Designing a nanobody against a Pasteurella immunity protein

The starting design is a 123-residue nanobody that rests all three of its binding loops on the target, the self-protective colicin-like immunity protein from Pasteurella.

Starting nanobody: QVQLVESGGGLVQAGGSLRLSCAASGSTSGIIVMGWYRQAPGKERELVAAITGGGRTKYADSVKGRFTISRDNAKNTVYLQMNSLKPEDTAVYYCNFKKFLLGGGRRTKEEYWGKGTPVTVSS

Target: MVTPLIQFAIDFDKGKVSAFDFSDQYLDMWNSGDKTIGKHDKETGLVAAKIRSACDDYYPGDNYMIDENQFREEVRQYLSEINH

The predicted pose of the binder on its target:
């Protein structure tokens, strides 16, 4: 089952959302108490948490941690860990 | 408001070691990245090392293998262990903390800088 957080990450991976908009909105969704994370699929919940961690390490114009290319690649890699 | 308190700088012989510390106090929730920069006379400030809350690190090429950054999240403190020091490491070292403010809108970044601590490596 694809959760709203995972679907949003899939849309980002497809290039539908800018990296800054994605990271901001993903963090906002996470912090607003989405209770469906991990509800029926533990692996999906763990991937969502890894993507949340990557969002913390990305900020545009400040590439000392990860830049946009690394951020996109990490999200893609995490999504590949689940059958979607 | 975040206040940064640095310690550990000084004079050391080439080949020696120093350990820098920088502790944050005040409104410390939301601190994401802790790091060290340095500036030698007549040069631009440069990143030395940075570490995230999850432990991801980044080092300048010139210090890889000699310097180690670490952090204590409970104390909001960052450390820089500097080994095999060279005269080229002589600089003022500044700690830098980055904090994200997350309101009902767009995330913003605040940065905080220490006053700097001089490190002199003599031959």
């Amino acid at each position: 089952m694809v959760t709203p957080l995972i679907q949003f990450a899939i849309d980002f991976d497809k290039g539908k959302v800018s990296a800054f908009d994605f990271s901001d909105q993903y963090l906002d969704m996470w912090n607003s108490g989405d209770k469906t994370i991990g509800k029926h699929d533990k692996e999906t919940g763990l991937v969502a948490a890894k993507i949340r961690s990557a969002c913390d390490d990305y900020y545009p114009g400040d590439n000392y941690m990860i830049d946009e290319n690394q951020f996109r690649e990490e999200v893609r890699q995490y999504l590949s860990e689940i059958n979607h | 408001q975040v206040q940064l308190v640095e310690s550990g700088g000084g004079l050391v012989q080439a080949g020696g070691s120093l350990r820098l510390s920088c502790a944050a106090s005040g409104s410390t929730s939301g601190i994401i990245v802790m790091g060290w920069y340095r500036q030698a006379p007549g040069k631009e400030r440069e990143l030395v090392a940075a570490i995230t809350g999850g432990g991801r690190t980044k080092y300048a090429d010139s210090v890889k293998g000699r310097f180690t950054i670490s952090r204590d999240n409970a104390k909001n403190t960052v450390y820089l262990q500097m080994n095999s020091l060279k005269p080229e490491d002589t600089a003022v070292y500044y700690c830098n903390f980055k904090k994200f403010l997350l309101g009902g809108g767009r995330r913003t970044k605040e940065e905080y800088w220490g006053k700097g601590t001089p490190v002199t490596v003599s031959s």

All structures and effects on binding here are computed, not measured. Numbering runs sequentially along each chain and follows no antibody scheme.

In the binder's CDR1 loop, Ile32 lies against target Asp56, and Val33 against target Tyr64 and Met65. From CDR2, Arg56 forms salt bridges with target Asp57 and Glu74. From CDR3, Arg106 and Arg107 reach the target helix carrying Asp21 and Asp24, while Lys109 pairs with target Asp62. Each mutant is built from, and compared with, the best design so far, called the working design.

Is a mutant with aspartate in place of Thr52, tyrosine in place of Lys98, threonine in place of Phe100 and asparagine in place of Arg106 a stronger binder? No, it is predicted to be about equivalent, and the working design stands. Binder Asp52 sits near the like charge of target Asp57, Thr100 loses target Tyr59, and Asn106 gives up the salt bridges to target Asp21 and Asp24. The contacts do not explain why these losses cost so little.

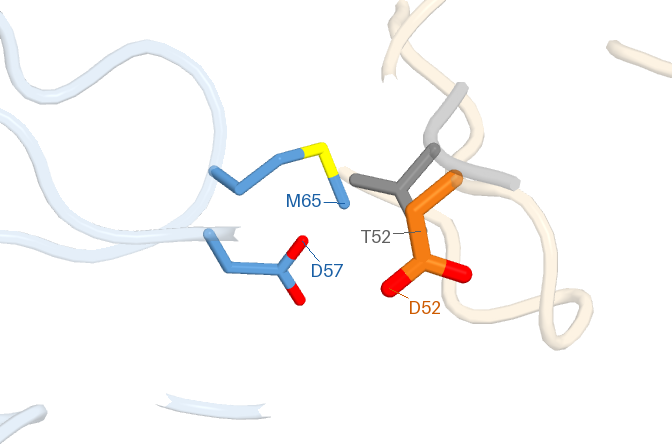
Aspartate in place of binder Thr52 near target Asp57 and Met65, with the old side chain gray, the new one orange and target residues blue. In every panel, a dashed line is a polar contact in that particular model; a bond that most other predictions lack is treated as absent in the text.

Does the mutant with lysine in place of Arg107 retain less affinity? Yes, it is predicted to retain less, so arginine stays. Arg107 pairs with target Asp24 and hydrogen-bonds to target Ser23 and the backbone of Cys55 and Tyr58. The mutant cannot be placed reliably on the target. Lysine keeps the charge, but its single amino group probably cannot serve as many partners as arginine's broad guanidinium group.

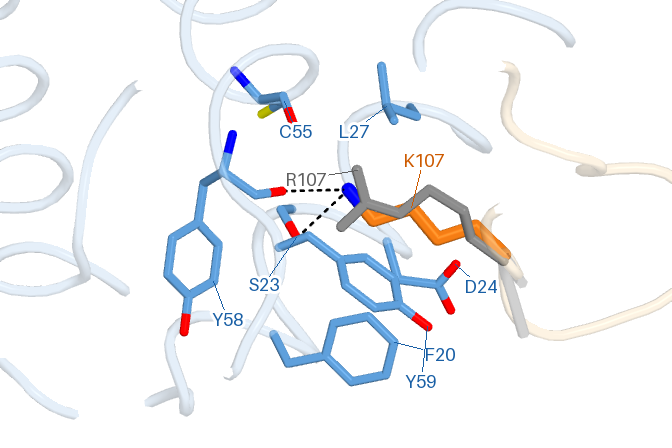
Lysine in place of binder Arg107, with target Ser23, Asp24, Cys55 and Tyr58.

If you try glutamine in place of Arg56, what would you anticipate? A large decline in predicted binding, and the swap is dropped. Besides bridging target Asp57 and Glu74, the arginine lies against target Met65 and Ile66. No dependable pose emerges for the mutant, but a shorter, neutral side chain cannot form those salt bridges, which is the likely cost.

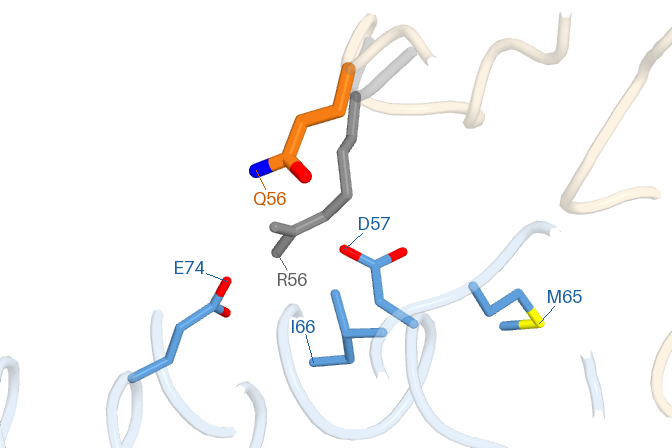
Glutamine in place of binder Arg56, with target Asp57, Met65, Ile66 and Glu74.

Is it true, as a colleague thinks, that aspartate in place of Arg56 makes a poorer binder? Yes, the prediction agrees, and Arg56 remains. A negative charge would presumably be unwelcome beside target Asp57 and Glu74. With the mutant's placement uncertain, the contacts cannot say why it suffers less than the glutamine version.

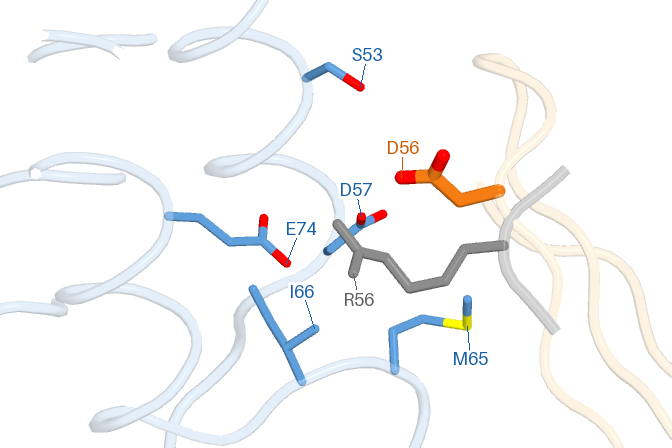
Aspartate in place of binder Arg56, with target Ser53, Asp57 and Glu74.

Would a mutant with glycine in place of Val33, asparagine in place of both Gly54 and Lys58, and arginine in place of Lys98 bind less well? No, it is predicted to bind better and becomes the working design. Where Gly54 has no lasting contact, Asn54 hydrogen-bonds to target Asp57 and the backbone of Ser53. Arg98 keeps the lysine's contact with target Tyr64 and adds a salt bridge to Asp62 and a hydrogen bond to Asn63 in the same loop. Gly33 and Asn58 largely let go of target Tyr64, Asn58 bonding to the Asn63 backbone instead, while binder Tyr37 now meets that ring. The new polar contacts plausibly drive the gain, though no swap is tested alone here.

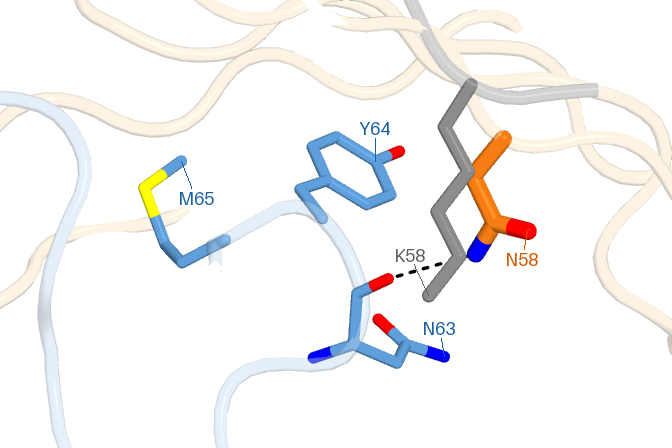
Asparagine in place of binder Lys58, with target Asn63, Tyr64 and Met65.

Is the mutant with lysine in place of Gly105 a stronger binder? No, its computed binding is about the same, and it is not kept. Neither residue holds a lasting contact, so the added charge appears to find no partner. Binder Arg107 picks up target Phe20, without evident benefit.

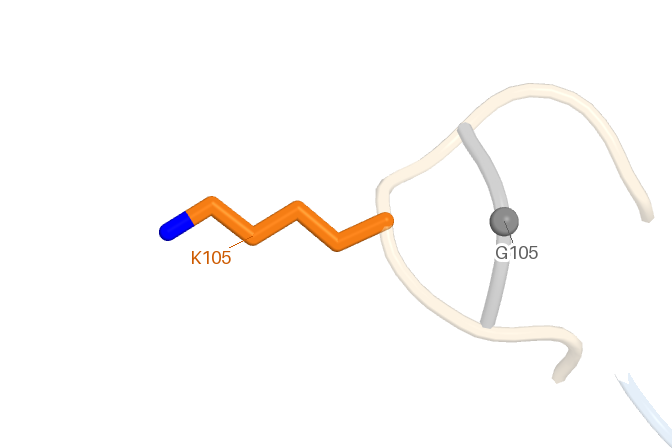
Lysine in place of binder Gly105, with no target residue near enough to draw.

Does a mutant with arginine in place of Thr52, aspartate in place of Asn96, lysine in place of Arg107 and tyrosine in place of Lys109 retain less affinity? Yes, far less by prediction, and it is discarded. In the working design, Thr52 hydrogen-bonds to target Asp57, Asn96 does so to target Tyr64, and Lys109 pairs with target Asp62. The mutant has no trustworthy pose. The Arg107 swap, already harmful alone, probably contributes.

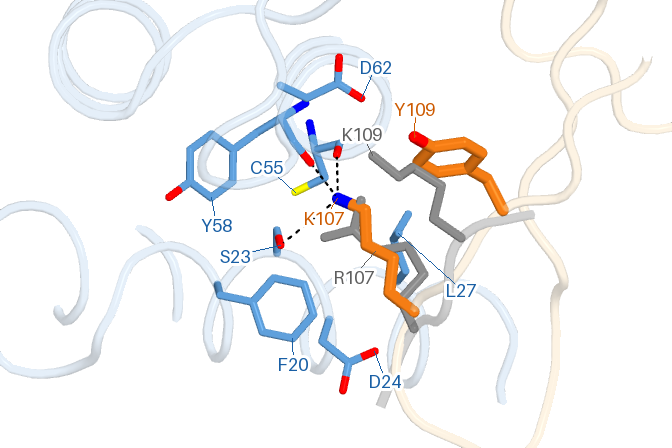
Lysine in place of binder Arg107 and tyrosine in place of Lys109, with target Ser23, Asp24 and Asp62.

What would you anticipate from threonine in place of Gly35 together with methionine in place of Arg56? A steep fall in predicted binding, so neither is kept. Methionine is long but uncharged and cannot form salt bridges with target Asp57 and Glu74. Threonine may also crowd target Tyr64, which Gly35 just grazes. Both explanations are tentative, since the mutant's position is unresolved.

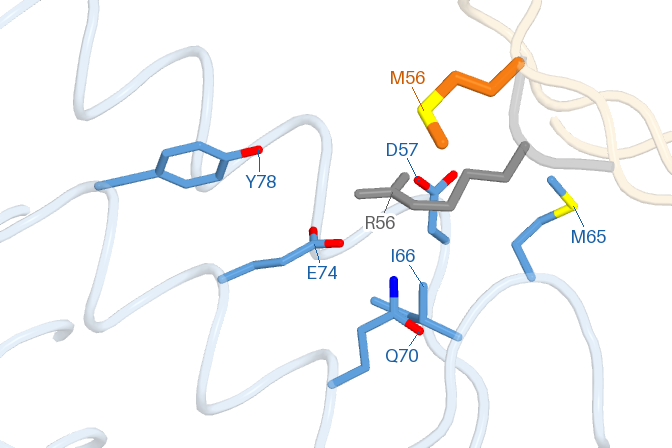
Methionine in place of binder Arg56, with target Asp57, Ile66 and Glu74.

A colleague expects poorer binding with serine in place of Gly33, tyrosine in place of Arg98, histidine in place of Gly105 and glutamine in place of Arg106. Is that so? Yes, modelled binding is weaker, and the working design stands. All four new side chains only brush the target. The salt bridges from Arg98 to target Asp62 and from Arg106 to target Asp21 and Asp24 vanish, as does that from binder Arg107 to Asp24. Lost charge pairing is a likely cause.

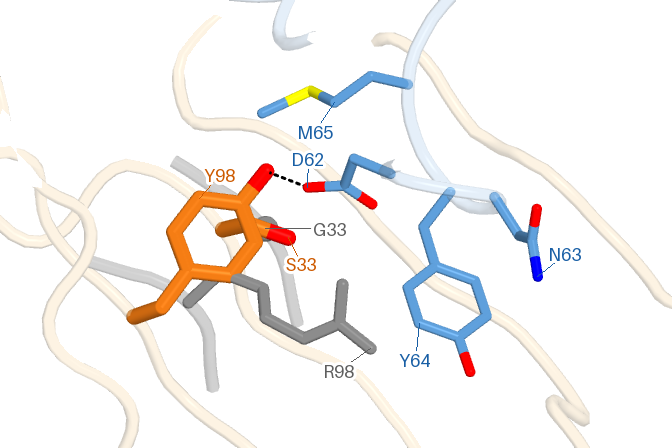
Tyrosine in place of binder Arg98 and serine in place of Gly33, with target Asp62 through Met65.

Would the mutant with lysine in place of Asn58 bind less well? No, it is predicted to bind better, and this return to the starting residue is carried forward. Asparagine hydrogen-bonds to the backbone of target Asn63. The longer lysine does too, and also bonds to the target's Met65 backbone and lies against Tyr64, so reach seems to matter. Binder Tyr37 gains a hydrogen bond to target Asn63, and binder Asn96 settles against Tyr64. The earlier four-swap gain evidently comes in spite of Asn58.

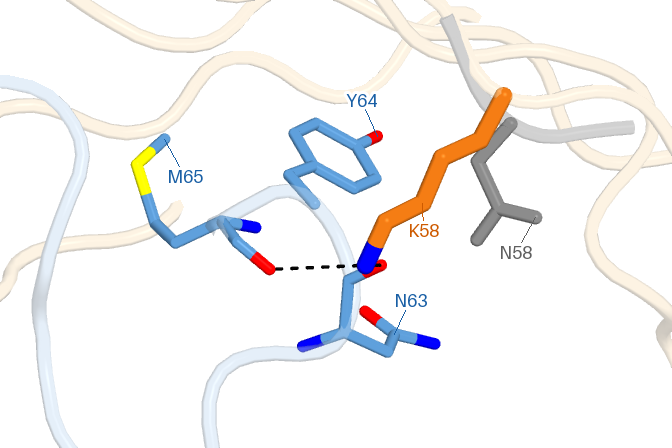
Lysine in place of binder Asn58, with target Asn63, Tyr64 and Met65.

Does lysine in place of Arg107 make this working design a stronger binder? No, it is predicted to be far weaker, and arginine stays. Lysine still reaches the backbone of target Cys55 and Tyr58 and touches Tyr59, but it loses target Ser23, Asp24 and Leu27. Binder Arg106 also loses its salt bridge to Asp24. This supports the idea that the site needs arginine's shape as well as its charge.

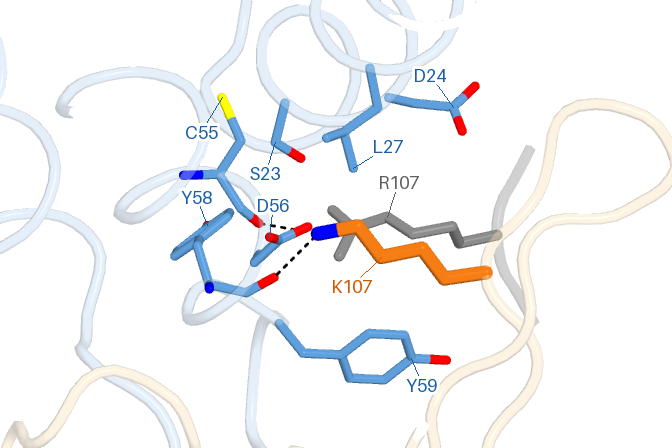
Lysine in place of binder Arg107, with target Ser23, Asp24, Leu27, Cys55, Tyr58 and Tyr59.

Does a mutant with glycine in place of Asn54 and isoleucine in place of Lys109 retain less affinity? Yes, predicted affinity drops sharply, and both swaps are dropped. Glycine forfeits the hydrogen bonds to target Ser53 and Asp57. Isoleucine still rests on target Tyr59 but cannot pair with Asp62. Despite a few new contacts elsewhere, binder Tyr37, Lys58 and Asn96 each lose a hydrogen bond. Either swap could be responsible.

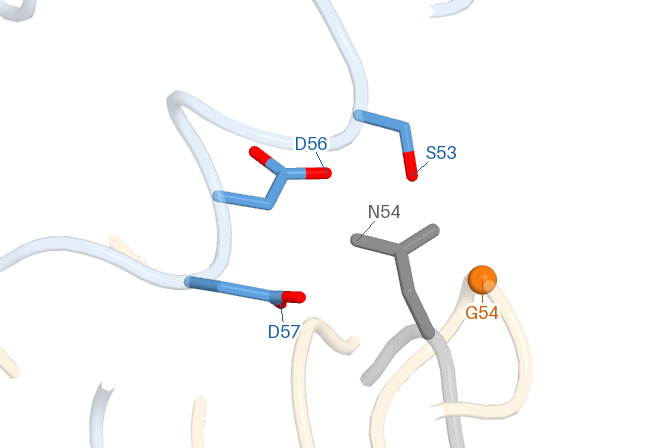
Glycine in place of binder Asn54, with target Ser53, Asp56 and Asp57.

If you try proline in place of Gly35, phenylalanine in place of Arg98, tyrosine in place of Arg106 and glycine in place of Lys109, what would you anticipate? A large predicted decline, leaving the working design as it is. No reliable pose is found. The swaps remove three positive charges that pair with target Asp21, Asp24 and Asp62, and proline may distort the binder's strand, so several causes are plausible.

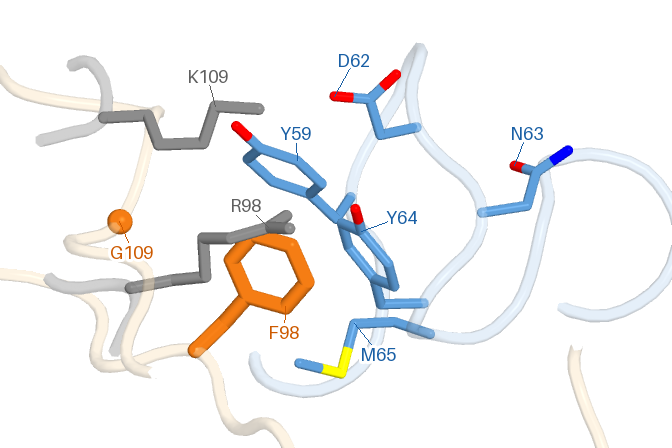
Phenylalanine in place of binder Arg98 and glycine in place of Lys109, with target Tyr59, Asp62 and Tyr64.

Is a colleague right that aspartate in place of Gly33 with arginine in place of Gly53 makes a poorer binder? Yes, a much poorer one by prediction, and it is set aside. Both glycines only skim the target. Asp33 touches target Met65 but sits near the negative Asp62, while Arg53 gains a salt bridge to target Asp56 but approaches the target's own Arg52. Binder Tyr37 loses hold of target Asn63 and Tyr64, and binder Lys58 of the Met65 backbone. Repulsion and crowding probably outweigh the new bridge.

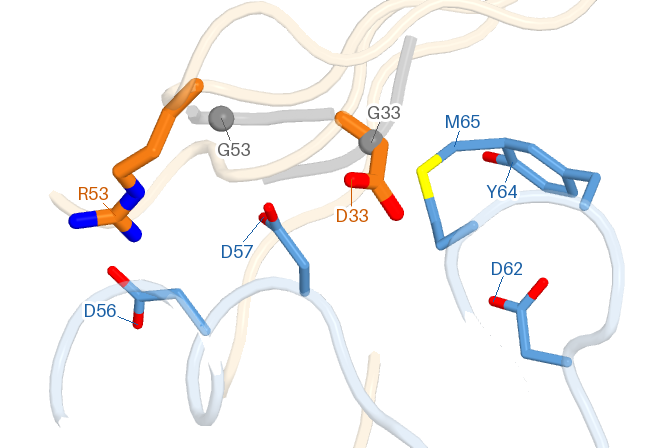
Aspartate in place of binder Gly33 and arginine in place of Gly53, with target Asp56, Asp62 and Met65.

Would a mutant with glutamine in place of Arg98 and leucine in place of Arg107 bind less well? Yes, it is expected to bind far less well, so both arginines stay. Its placement is uncertain, but glutamine cannot form the salt bridge to target Asp62, and leucine's side chain offers nothing polar to target Ser23, Asp24 or the nearby backbone. Both losses may count.

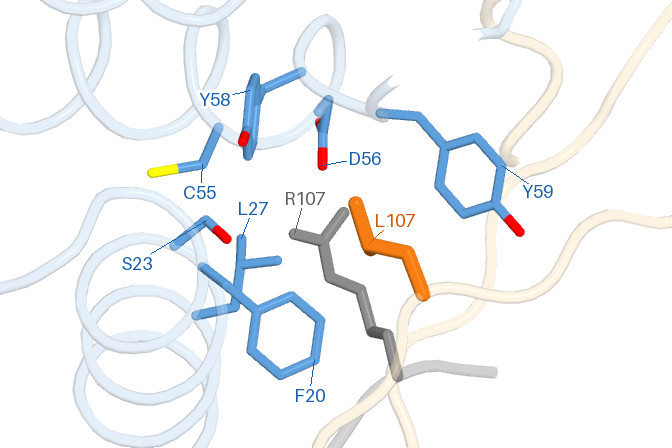
Leucine in place of binder Arg107, with target Phe20, Ser23, Leu27 and Tyr59.

Is a mutant with alanine in place of Gly33 and tyrosine in place of Phe100 a stronger binder? Yes, it is predicted to be stronger and becomes the working design. Alanine's methyl group rests against target Tyr64, which glycine hardly reaches. Tyr100 keeps the ring contacts with target Tyr59 and Met65 and adds a hydrogen bond to Asp62. Each small addition seems to extend an existing fit, though their shares cannot be separated.

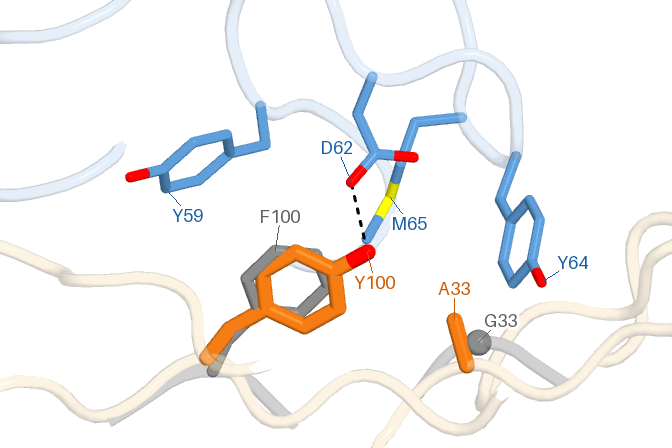
Tyrosine in place of binder Phe100 and alanine in place of Gly33, with target Tyr59, Asp62, Tyr64 and Met65.

Does a mutant with serine in place of Asn54, tyrosine in place of both Arg56 and Arg98, and asparagine in place of Tyr100 retain less affinity? Yes, its computed affinity is far lower, and it is not adopted. The outgoing residues supply salt bridges or hydrogen bonds to target Asp57, Asp62 and Glu74. The mutant yields no convincing pose, and losing Arg56, costly in single swaps, is a likely part of the reason.

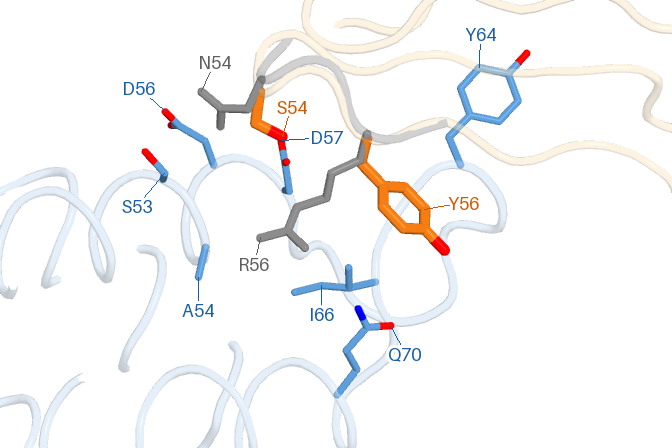
Tyrosine in place of binder Arg56 and serine in place of Asn54, laid onto the working design's pose near target Ser53, Asp57 and Ile66.

The best design overall has alanine in place of Val33, asparagine in place of Gly54, arginine in place of Lys98 and tyrosine in place of Phe100. It is predicted to bind far better than the start, and its interface is modelled with confidence.

Final nanobody: QVQLVESGGGLVQAGGSLRLSCAASGSTSGIIAMGWYRQAPGKERELVAAITGNGRTKYADSVKGRFTISRDNAKNTVYLQMNSLKPEDTAVYYCNFRKYLLGGGRRTKEEYWGKGTPVTVSS

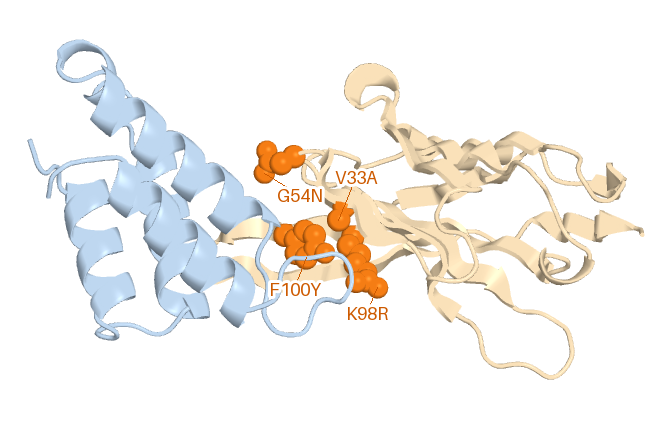
The whole final complex, with the target pale blue, the binder pale orange and side chains that differ from the start as orange spheres.

Against this acidic surface, the predictions favor positive charges that have specific partners. The clearest cases are binder Arg56, between target Asp57 and Glu74, and binder Arg107, whose network around target Asp24 even lysine does not reproduce. Lysine also beats asparagine at binder position 58, where it reaches the backbone of the target's loop.

On the evidence of combined swaps, the predictions also favor binder Arg98, Lys109 and Tyr100 around target Asp62, a hydrogen-bonding Asn54 beside target Ser53 and Asp57, and a small Ala33 against target Tyr64. Binder Arg106 forms salt bridges too, but its importance is less certain. The things to avoid are removing the paired charges and placing like charges together, while an extra charge with no partner, as at binder position 105, brings no predicted gain.